The target is the divalent-cation tolerance protein CutA from a Nitrospinota bacterium, and the binder is an antibody Fv, numbered sequentially along each chain as shown.

Target sequence: MKDGRAFRVVLCTAGSEEEGARIAKSLVEQKLCACVNLAPGVRSFYRWEGAVQDDAEVLLIIKTTQEKLQALSDHLAEIHGYDVPEVLAIAVDQGSASYLEWLAESCAD
Starting design: VH: EVQLVESGGGLIQPGGSLRLSCAASGFTFRLYRISWVRQAPGKGLEWVSVIKVKGYTRYADSVKGRFTISRDNSKNTLYLQMSSLRAEDTAVYYCARLGGRHRPYWGQGTMVTVSS VL: DIQMTQSPFTLSASVGDRVTITCRASQSISKSLNWYQQKPGKAPKLLIYAATKLDSGVPSRFSGSESGTDFTLTISSLQPEDFATYYCQQYDLYPYTFGQGTKVEIK

Predicted starting complex, target first:
Amino acid sequence: MKDGRAFRVVLCTAGSEEEGARIAKSLVEQKLCACVNLAPGVRSFYRWEGAVQDDAEVLLIIKTTQEKLQALSDHLAEIHGYDVPEVLAIAVDQGSASYLEWLAESCAD
Amino acid sequence: EVQLVESGGGLIQPGGSLRLSCAASGFTFRLYRISWVRQAPGKGLEWVSVIKVKGYTRYADSVKGRFTISRDNSKNTLYLQMSSLRAEDTAVYYCARLGGRHRPYWGQGTMVTVSS
Amino acid sequence: DIQMTQSPFTLSASVGDRVTITCRASQSISKSLNWYQQKPGKAPKLLIYAATKLDSGVPSRFSGSESGTDFTLTISSLQPEDFATYYCQQYDLYPYTFGQGTKVEIK
């Protein structure tokens, strides 16, 4: 295991698999991340405009670098269908050396 | 209650400029994208432009380079600056809260007539 | 751009008739479709959002359905106040686009 603290896992939700896939493809194509896992079957509860909502969503698990984080966030704000999309970054503690090397190369311009 | 009230329409000659305003109330304006949509007399609806929460803008090809959408979150006001106006820009212009996962809302519209 | 092909363009019907209006999207838009009713001199009024969800206060005679890229607005029993023009609108991708409209007329 190698020190992974220069890398980030970003959690983001979308309203449909089709939207999630479109976002994932755009992020990877623009080298804003190395990989996106799309997990369907998410049920989201939250308060909006004075009421508790209960929505079906999909979860995007985005693997990227600390350096790409702001550009990734800005791109999501541009293309995401939600007005205030969920975008939360978690620092990686450790990762396998070969995976972290691939991750860094995949985000390199 | 959500309200969107357009103003600034009128008669203008081709090549002229006009600025439309939309006053918003009944919701937290800064947290929503807002669009302009137009309807030529006797014709269908055409989306014109949107400004998003972070200030990103998009335009229909028919108005790119001639129209500028903007917002003032401190005044809860949306603007459309129109220039190089053409006869085909003649329409009722609606301010509309469209897209996202929220219920859409429409204003009552303001008429713009471009005529020599 | 996503084209929304709405049919029919004009529909003549009597009070009590079942009315069906269709929109076809040129590509997948998931459920990102609204249906509006519009009367002369008025702004569009929302009927259906997310393809199938009835807006609050809209009579239950209105319904929406989807199959792939085909979307349908149905009025189960036409009432005098339902004579109007109806539009579909996709909100999956910019530019947002509308169907050309269906005018529902008496007789």

Every structure and every verdict on binding given here is computed, not measured.

Trial 1 tests heavy-chain Tyr56Glu, in CDR-H2. Tyr56 hydrogen-bonds through its side chain to the backbone of target Asp74 and packs against target Ala77 and Glu78, all on a helix. Introduced into the binder, Tyr56Glu gives a predicted affinity that is severely compromised, and the starting design remains the current lead. The model offers no dependable placement for Glu56, so its contacts cannot be read. A likely reason is charge: a carboxylate replaces an aromatic ring close to two acidic target residues.

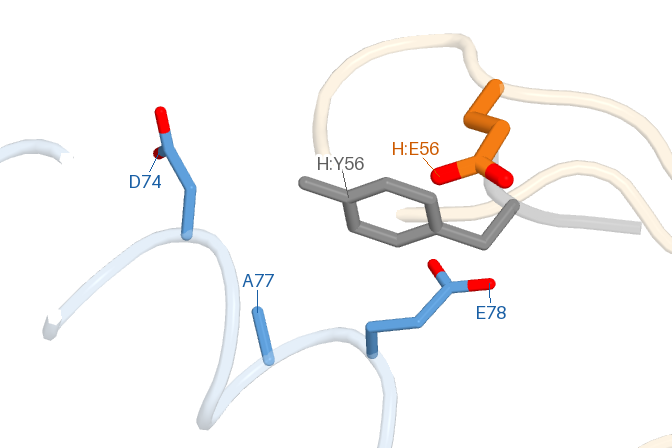
Close-up of heavy-chain Tyr56Glu with target residues Asp74, Ala77 and Glu78; the old side chain is gray, the new one orange and the target's residues blue. In every panel, a dashed line is a polar contact in that particular model; the discussion ignores those that don't recur across predictions.

Trial 2 combines two CDR-H3 mutations, heavy-chain Gly100Ala and Arg101Ile. Gly100 makes only slight contact with target Gly81. Arg101 is far busier: it hydrogen-bonds to target Tyr46, packs against Tyr46 and Tyr82, and forms salt bridges with target Asp55 and Glu57. The double variant is predicted to show far weaker binding than the current lead, which stands. No trustworthy pose emerges for either new residue. Isoleucine cannot replace the charge of Arg101, which probably matters here, but the pair does not separate the two effects.

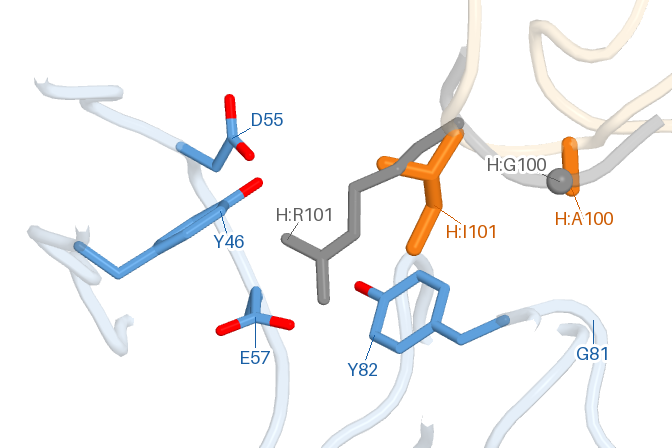
Close-up of heavy-chain Arg101Ile and Gly100Ala, laid onto the earlier design's pose, with target residues Tyr46, Asp55, Glu57, Gly81 and Tyr82.

Trial 3 makes a single mutation at the same arginine, heavy-chain Arg101Thr, with the same target contacts at stake: Tyr46, Tyr82, Asp55 and Glu57. Taken alone, the Arg101Thr variant is predicted to bind the target far less tightly than the current lead, which is retained. Again the modelled position of the new residue is too uncertain to interpret. Threonine is polar but short and uncharged, so it presumably cannot make up for the lost salt bridges.

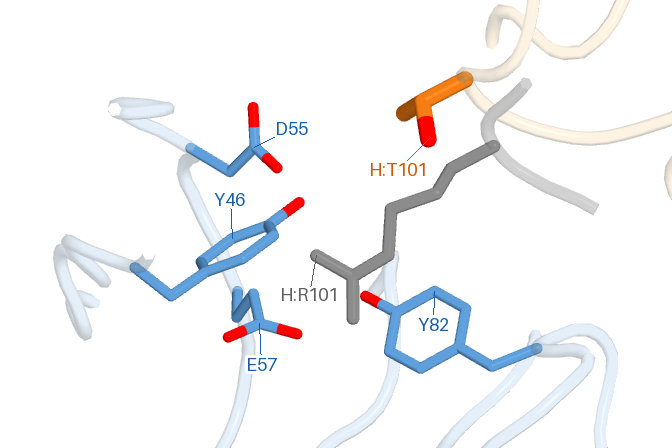
Close-up of heavy-chain Arg101Thr, laid onto the earlier design's pose, with target residues Tyr46, Asp55, Glu57 and Tyr82.

Trial 4 pairs heavy-chain Leu31Ala, in CDR-H1, with heavy-chain Gly100Asn, in CDR-H3. Leu31 packs against target Val84, a contact between two hydrophobic side chains, while Gly100 lies lightly against target Gly81. When both mutations are introduced into the current lead, binding to the target is predicted to be greatly weakened, and neither is kept. The model does not settle on a pose. Alanine offers less hydrophobic surface to Val84 and asparagine adds bulk beside Gly81; either could contribute, and the trial cannot say which does.

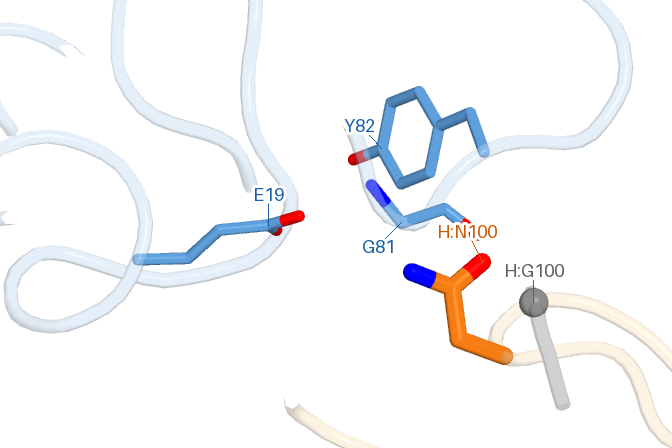
Close-up of heavy-chain Gly100Asn with target residues Glu19, Gly81 and Tyr82.

Trial 5 moves to the light chain, with Ser32Arg in CDR-L1 and Leu93Asp in CDR-L3. Ser32 has no lasting contact with the target, and Leu93 packs against target Arg22. In the double variant, recognition of the target is predicted to be better, and both mutations enter the current lead. Arg32 now packs against target Gly15 and forms a salt bridge with target Glu19, while Asp93 has only a slight contact with Arg22. Heavy-chain His102 loses its hydrogen bond to target Asp83. Both new side chains carry a charge opposite to that of their target neighbour, which may explain the gain, although the two contributions are not separated.

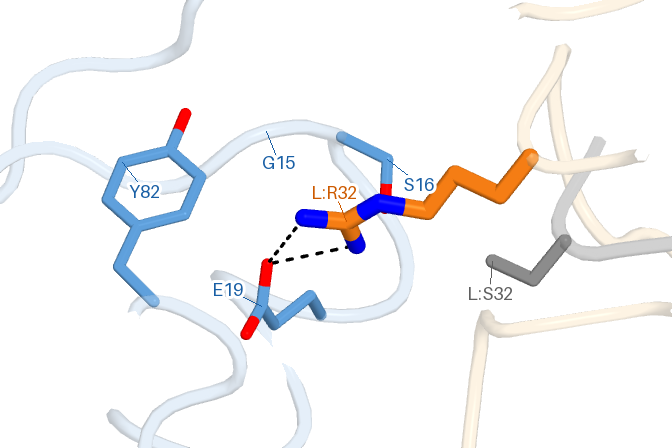
Close-up of light-chain Ser32Arg with target residues Gly15, Ser16, Glu19 and Tyr82.

Trial 6 returns to the heavy chain with Arg33Gly, in CDR-H1, and Tyr56Phe, in CDR-H2. The side chain of Arg33 hydrogen-bonds to the backbone of target His80, Gly81 and Tyr82 and forms a salt bridge with target Asp83, against which it also packs; its own backbone hydrogen-bonds to Asp83 too. Tyr56 holds the backbone of Asp74 and packs against Ala77 and Glu78. Introduced together, these mutations give a predicted affinity that is severely compromised, and the current lead stays in place. No reliable pose is available. Glycine removes every side-chain contact of Arg33, and phenylalanine keeps the ring of Tyr56 but loses its hydroxyl; the share of each is unknown.

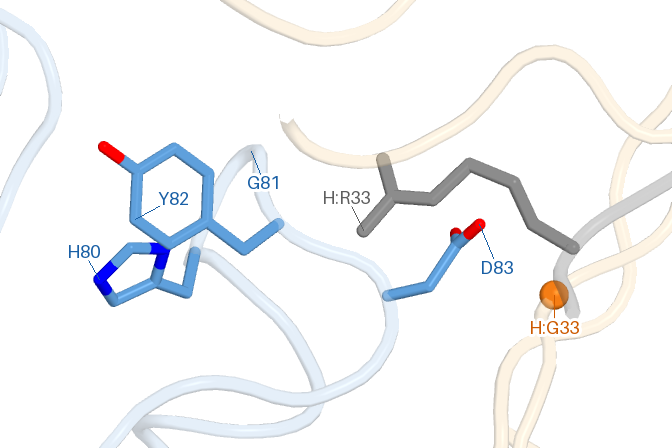
Close-up of heavy-chain Arg33Gly with target residues His80, Gly81, Tyr82 and Asp83.

Trial 7 combines heavy-chain Val53Arg, in CDR-H2, with heavy-chain Arg103His, in CDR-H3. Val53 packs against target Asp83; Arg103 has no steady target contact. The double variant is expected to show far weaker binding than the current lead, which is unchanged. The new side chains cannot be placed with confidence. The contacts do not explain this result: an arginine near Asp83 has a favorable charge, yet the prediction is poor.

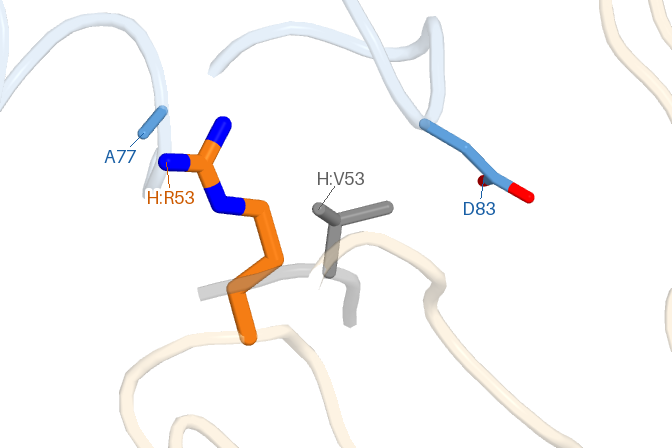
Close-up of heavy-chain Val53Arg with target residues Ala77 and Asp83.

Trial 8 places tyrosine at two heavy-chain positions, Arg33Tyr and Arg101Tyr. Arg33 has the same contacts as in trial 6, with target residues 80 to 83. In the current lead, Arg101 packs against target Tyr46 and Tyr82 and forms a salt bridge with target Glu57. Taken together, the two mutations are predicted to leave the binder holding the target far less tightly than the current lead, and they are dropped. The modelled interface is not dependable. Two positive charges disappear beside acidic target residues, a plausible cause that cannot be assigned to one position.

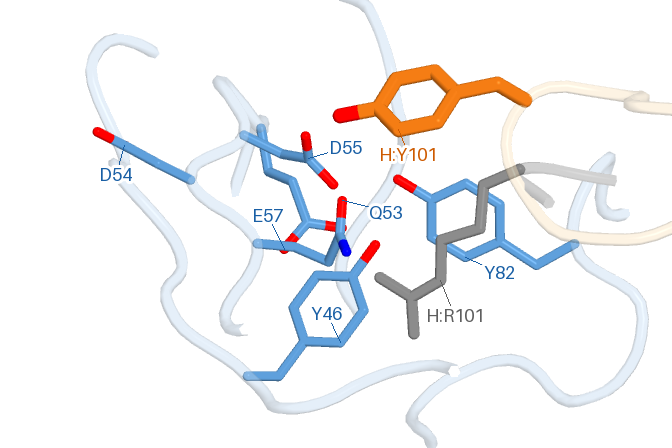
Close-up of heavy-chain Arg101Tyr, laid onto the earlier design's pose, with target residues Tyr46, Gln53, Asp54, Asp55, Glu57 and Tyr82.

Trial 9 isolates position 101 again, with heavy-chain Arg101Trp. The arginine's contacts are those just described, with target Tyr46, Tyr82 and Glu57. When Arg101Trp is introduced into the current lead, binding to the target is predicted to be greatly weakened, and Arg101 is kept. No firm pose is found for Trp101. Tryptophan provides a large aromatic surface but no positive charge, so packing alone probably does not suffice.

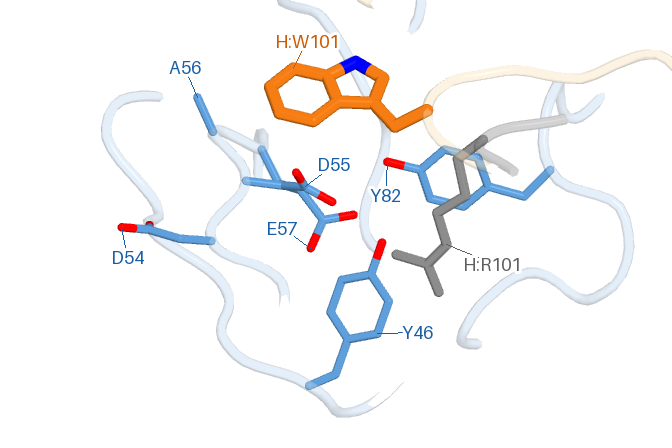
Close-up of heavy-chain Arg101Trp, laid onto the earlier design's pose, with target residues Tyr46, Asp54, Asp55, Ala56, Glu57 and Tyr82.

Trial 10 joins heavy-chain Gly100Ile, in CDR-H3, to light-chain Ser30Thr, in CDR-L1. Gly100 shares a backbone-to-backbone hydrogen bond with target Gly81, and Ser30 hydrogen-bonds to target Glu18. In the double variant, recognition of the target is predicted to be intact, neither clearly better nor clearly worse, and the current lead is not replaced. Ile100 packs against Gly81 and Tyr82, Thr30 packs against Glu18, and heavy-chain His102 gains a hydrogen bond to Asp83. The new packing may offset the hydrogen bonds that are lost.

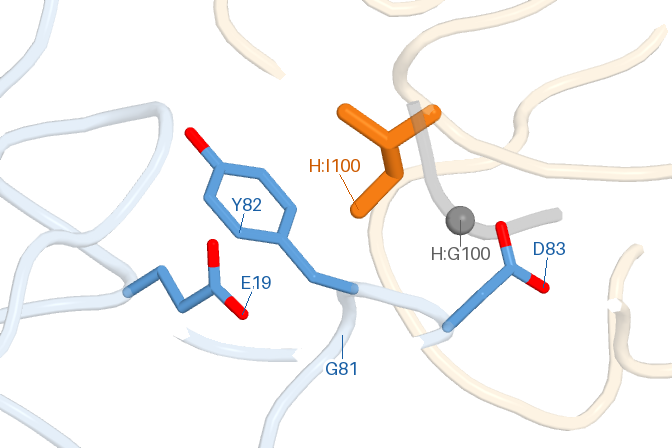
Close-up of heavy-chain Gly100Ile with target residues Glu19, Gly81, Tyr82 and Asp83.

Trial 11 tests heavy-chain Arg33Asn alone, at the arginine that engages target residues 80 to 83. Introduced into the binder, Arg33Asn gives a predicted affinity that is conserved, and Arg33 stays. Asn33 keeps the backbone hydrogen bond to Asp83 and packs against that residue, but the salt bridge and the side-chain hydrogen bonds are gone. Elsewhere on the heavy chain, Lys52 gains a hydrogen bond to the backbone of His80, Arg103 packs against target Trp48, and Tyr105 hydrogen-bonds to target Glu49, while Tyr32 no longer packs against Trp48. These gains may compensate for the lost charge pair.

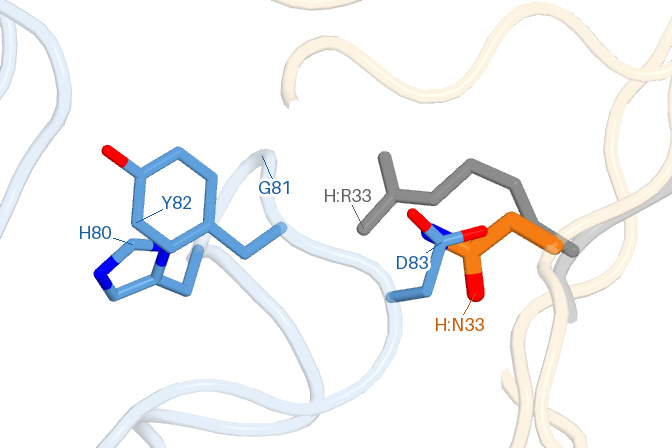
Close-up of heavy-chain Arg33Asn with target residues His80, Gly81, Tyr82 and Asp83.

Trial 12 tests heavy-chain Arg33Gln, replacing the same arginine and the same set of contacts. The Arg33Gln variant is predicted to show stronger binding than the current lead, and Gln33 is carried forward. Its side chain hydrogen-bonds to the backbone of Gly81, and its backbone still bonds to Asp83, though the salt bridge is gone. Heavy-chain Tyr32 gains a hydrogen bond to Trp48, Lys52 one to the backbone of His80, and light-chain Asp92 one to target Ser16. Glutamine is neutral and polar, and longer than asparagine, which may be why it keeps a side-chain bond that Asn33 lacks.

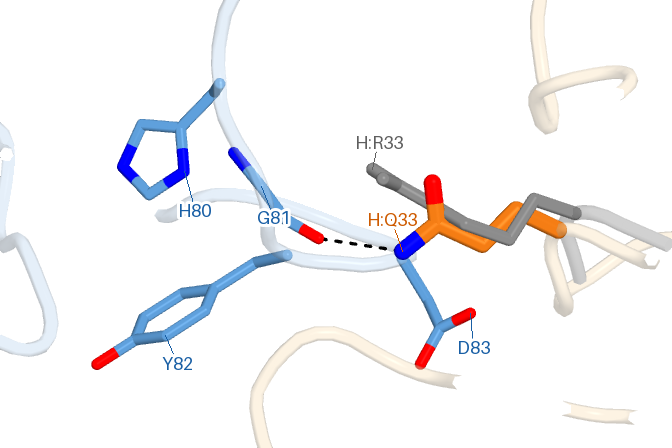
Close-up of heavy-chain Arg33Gln with target residues His80, Gly81, Tyr82 and Asp83.

Trial 13 combines heavy-chain Arg58Tyr, in CDR-H2, with light-chain Ser30Gly, in CDR-L1. Arg58 lies at the margin of target Glu78 and Ile79, and Ser30 has slight contact with Ser16 and Glu18. Taken together, these mutations are predicted to let the binder hold the target more tightly than the current lead, and both are adopted. The Tyr58 side chain hydrogen-bonds to the backbone of Glu78, where heavy-chain Lys52 loses a similar bond, and the backbone of Gly30 hydrogen-bonds to Glu18. These new polar contacts may account for the gain, with no way to divide it.

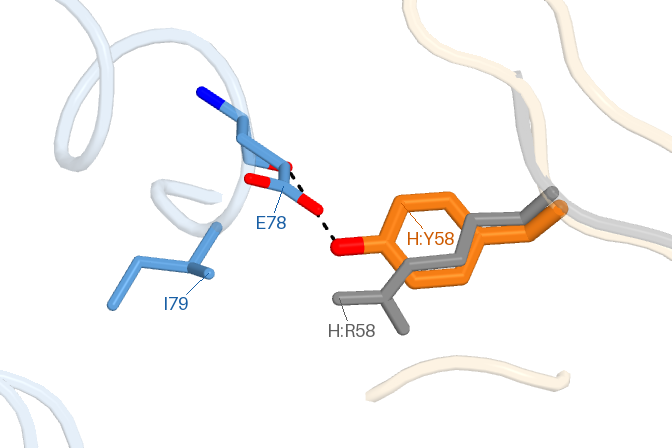
Close-up of heavy-chain Arg58Tyr with target residues Glu78 and Ile79.

Trial 14 pairs heavy-chain Arg101Tyr with light-chain Gly30Ser, which restores the earlier serine. Arg101 again bonds to Tyr46, packs against Tyr46 and Tyr82, and pairs with Asp55 and Glu57; Gly30 has its backbone bond to Glu18. When both mutations are introduced into the current lead, binding to the target is predicted to be greatly weakened, and both are rejected. This time the new contacts are visible: Tyr101 packs against Gly15 and Tyr82 and hydrogen-bonds to Glu19, Ser30 has slight contact with Ser16 and Glu18, and His102 loses a hydrogen bond to Tyr46. The loss of both salt bridges at position 101 is the likeliest reason.

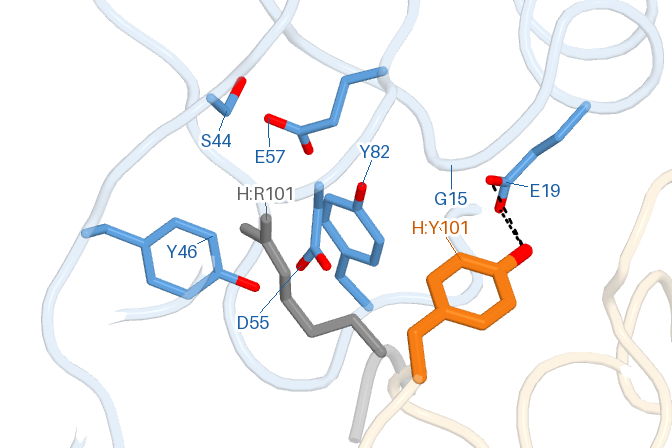
Close-up of heavy-chain Arg101Tyr with target residues Gly15, Glu19, Ser44, Tyr46, Asp55, Glu57 and Tyr82.

Trial 15 tests heavy-chain Tyr56Asn alone, at the tyrosine that bonds to the backbone of Asp74 and packs against Ala77 and Glu78. In the Tyr56Asn variant, recognition of the target is predicted to be much poorer, and Tyr56 remains. Asn56 packs only against Glu78. It is polar but small and has no aromatic ring, so it probably cannot cover the helix as tyrosine does.

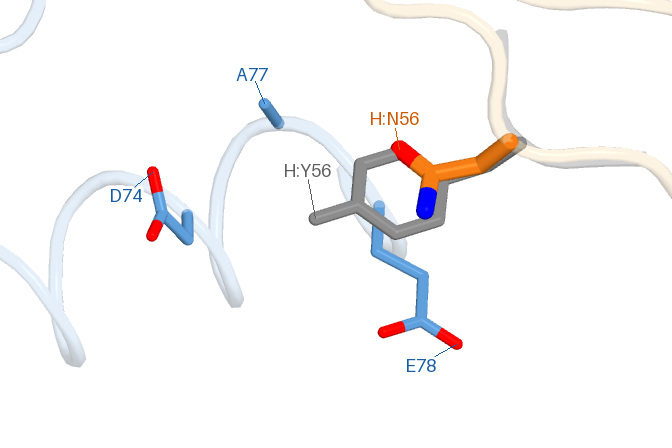
Close-up of heavy-chain Tyr56Asn with target residues Asp74, Ala77 and Glu78.

Trial 16 tests light-chain Ile29Val, in CDR-L1, where Ile29 only grazes target Glu18. Introduced into the binder, Ile29Val gives a predicted affinity that is conserved, and the current lead keeps its isoleucine. Val29 has the same slight contact with Glu18. The two side chains are similar in size and both hydrophobic, which fits the absence of change.

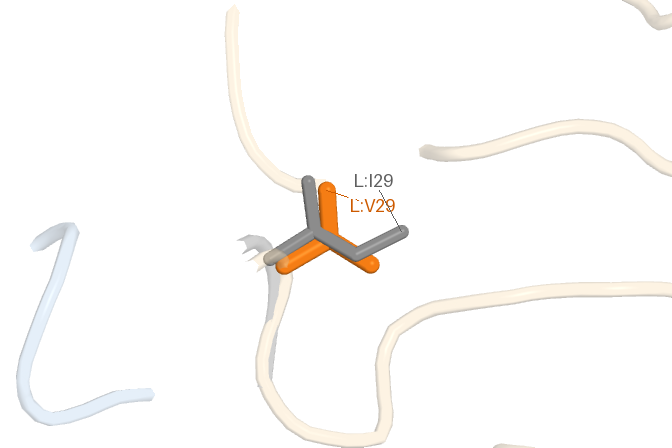
Close-up of light-chain Ile29Val, with no target residue close enough to be drawn.

Trial 17 restores two starting residues, through heavy-chain Gln33Arg and light-chain Asp93Leu. Gln33 bonds to Gly81 and Asp83 as in trial 12, and Asp93 now packs against and forms a salt bridge with target Arg22. The double variant is predicted to show far weaker binding than the current lead, which is retained. Arg33 regains its salt bridge with Asp83 and bonds to the backbone of Gly81 and Tyr82, while Leu93 only packs against Arg22. Light-chain Arg32 also stops packing against Gly15. The lost charge pair at Arg22 may contribute, but the trial does not isolate it.

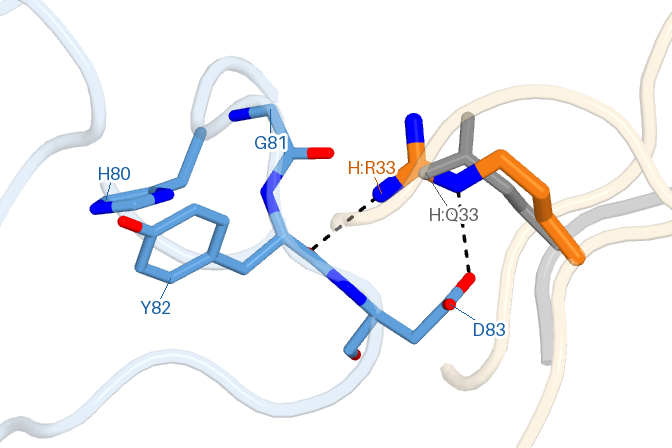
Close-up of heavy-chain Gln33Arg with target residues His80, Gly81, Tyr82 and Asp83.

Trial 18 repeats heavy-chain Tyr56Asn and adds light-chain Tyr96Gly, in CDR-L3. Tyr56 has its usual contacts with Asp74, Ala77 and Glu78; Tyr96 makes slight contact with Gly81. Taken together, the two mutations are predicted to leave the binder holding the target far less tightly than the current lead, so neither is kept. Asn56 again packs only against Glu78, and Gly96 has no steady contact. Light-chain Asp92 also comes close to Glu19, a like charge. Tyr56Asn alone already predicts a large loss, so the effect of Tyr96Gly remains unknown.

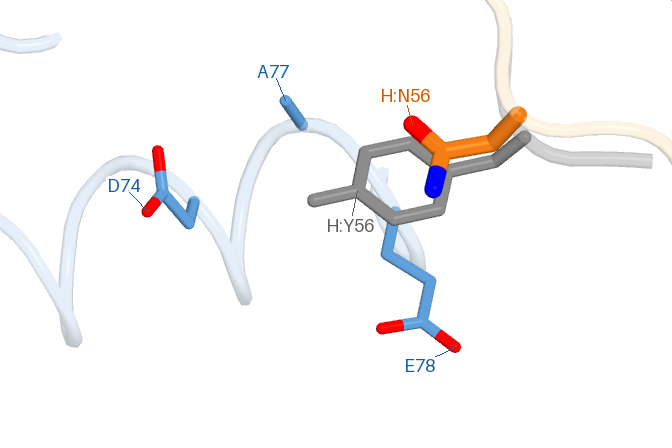
Close-up of heavy-chain Tyr56Asn with target residues Asp74, Ala77 and Glu78.

The best design overall is the lead set in trial 13. It carries heavy-chain Arg33Gln and Arg58Tyr with light-chain Ser30Gly, Ser32Arg and Leu93Asp, and its predicted binding is far better than that of the starting design.

Final design: VH: EVQLVESGGGLIQPGGSLRLSCAASGFTFRLYQISWVRQAPGKGLEWVSVIKVKGYTYYADSVKGRFTISRDNSKNTLYLQMSSLRAEDTAVYYCARLGGRHRPYWGQGTMVTVSS VL: DIQMTQSPFTLSASVGDRVTITCRASQSIGKRLNWYQQKPGKAPKLLIYAATKLDSGVPSRFSGSESGTDFTLTISSLQPEDFATYYCQQYDDYPYTFGQGTKVEIK

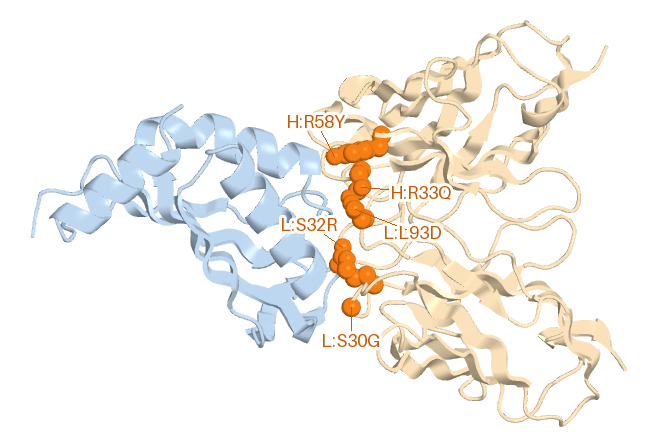
The whole final complex, with the target in pale blue, the binder in pale orange and the side chains that differ from the start as orange spheres.

The predictions favor a binder that matches this target's charges and covers its helix around Asp74 to Glu78. They favor arginine at heavy-chain position 101, facing Tyr46, Asp55, Glu57 and Tyr82: threonine and tryptophan alone each predict a large loss, as do isoleucine and tyrosine in pairs. They favor tyrosine at heavy-chain position 56, since glutamate and asparagine each predict a large loss alone; phenylalanine is tested only beside Arg33Gly, so the value of the hydroxyl is unproven.

Heavy-chain position 33 favors a neutral, polar glutamine that reaches the backbone of Gly81. Asparagine matches arginine there but does not surpass it, so a salt bridge with Asp83 does not appear essential. Tyrosine at heavy-chain position 58 is favored for its bond to the backbone of Glu78, though it arrives together with light-chain Ser30Gly.

On the light chain, arginine at position 32 and aspartate at position 93 suit Glu19 and Arg22, with the caveat that they are introduced together. Position 29 tolerates a similar hydrophobic residue. What the predictions most clearly advise against is removing the charge at heavy-chain position 101 or the aromatic ring at position 56. Changes at heavy-chain Leu31, Val53 and Gly100 call for caution, because their poor results come only from pairs, and Gly100Ile, also paired, is tolerated.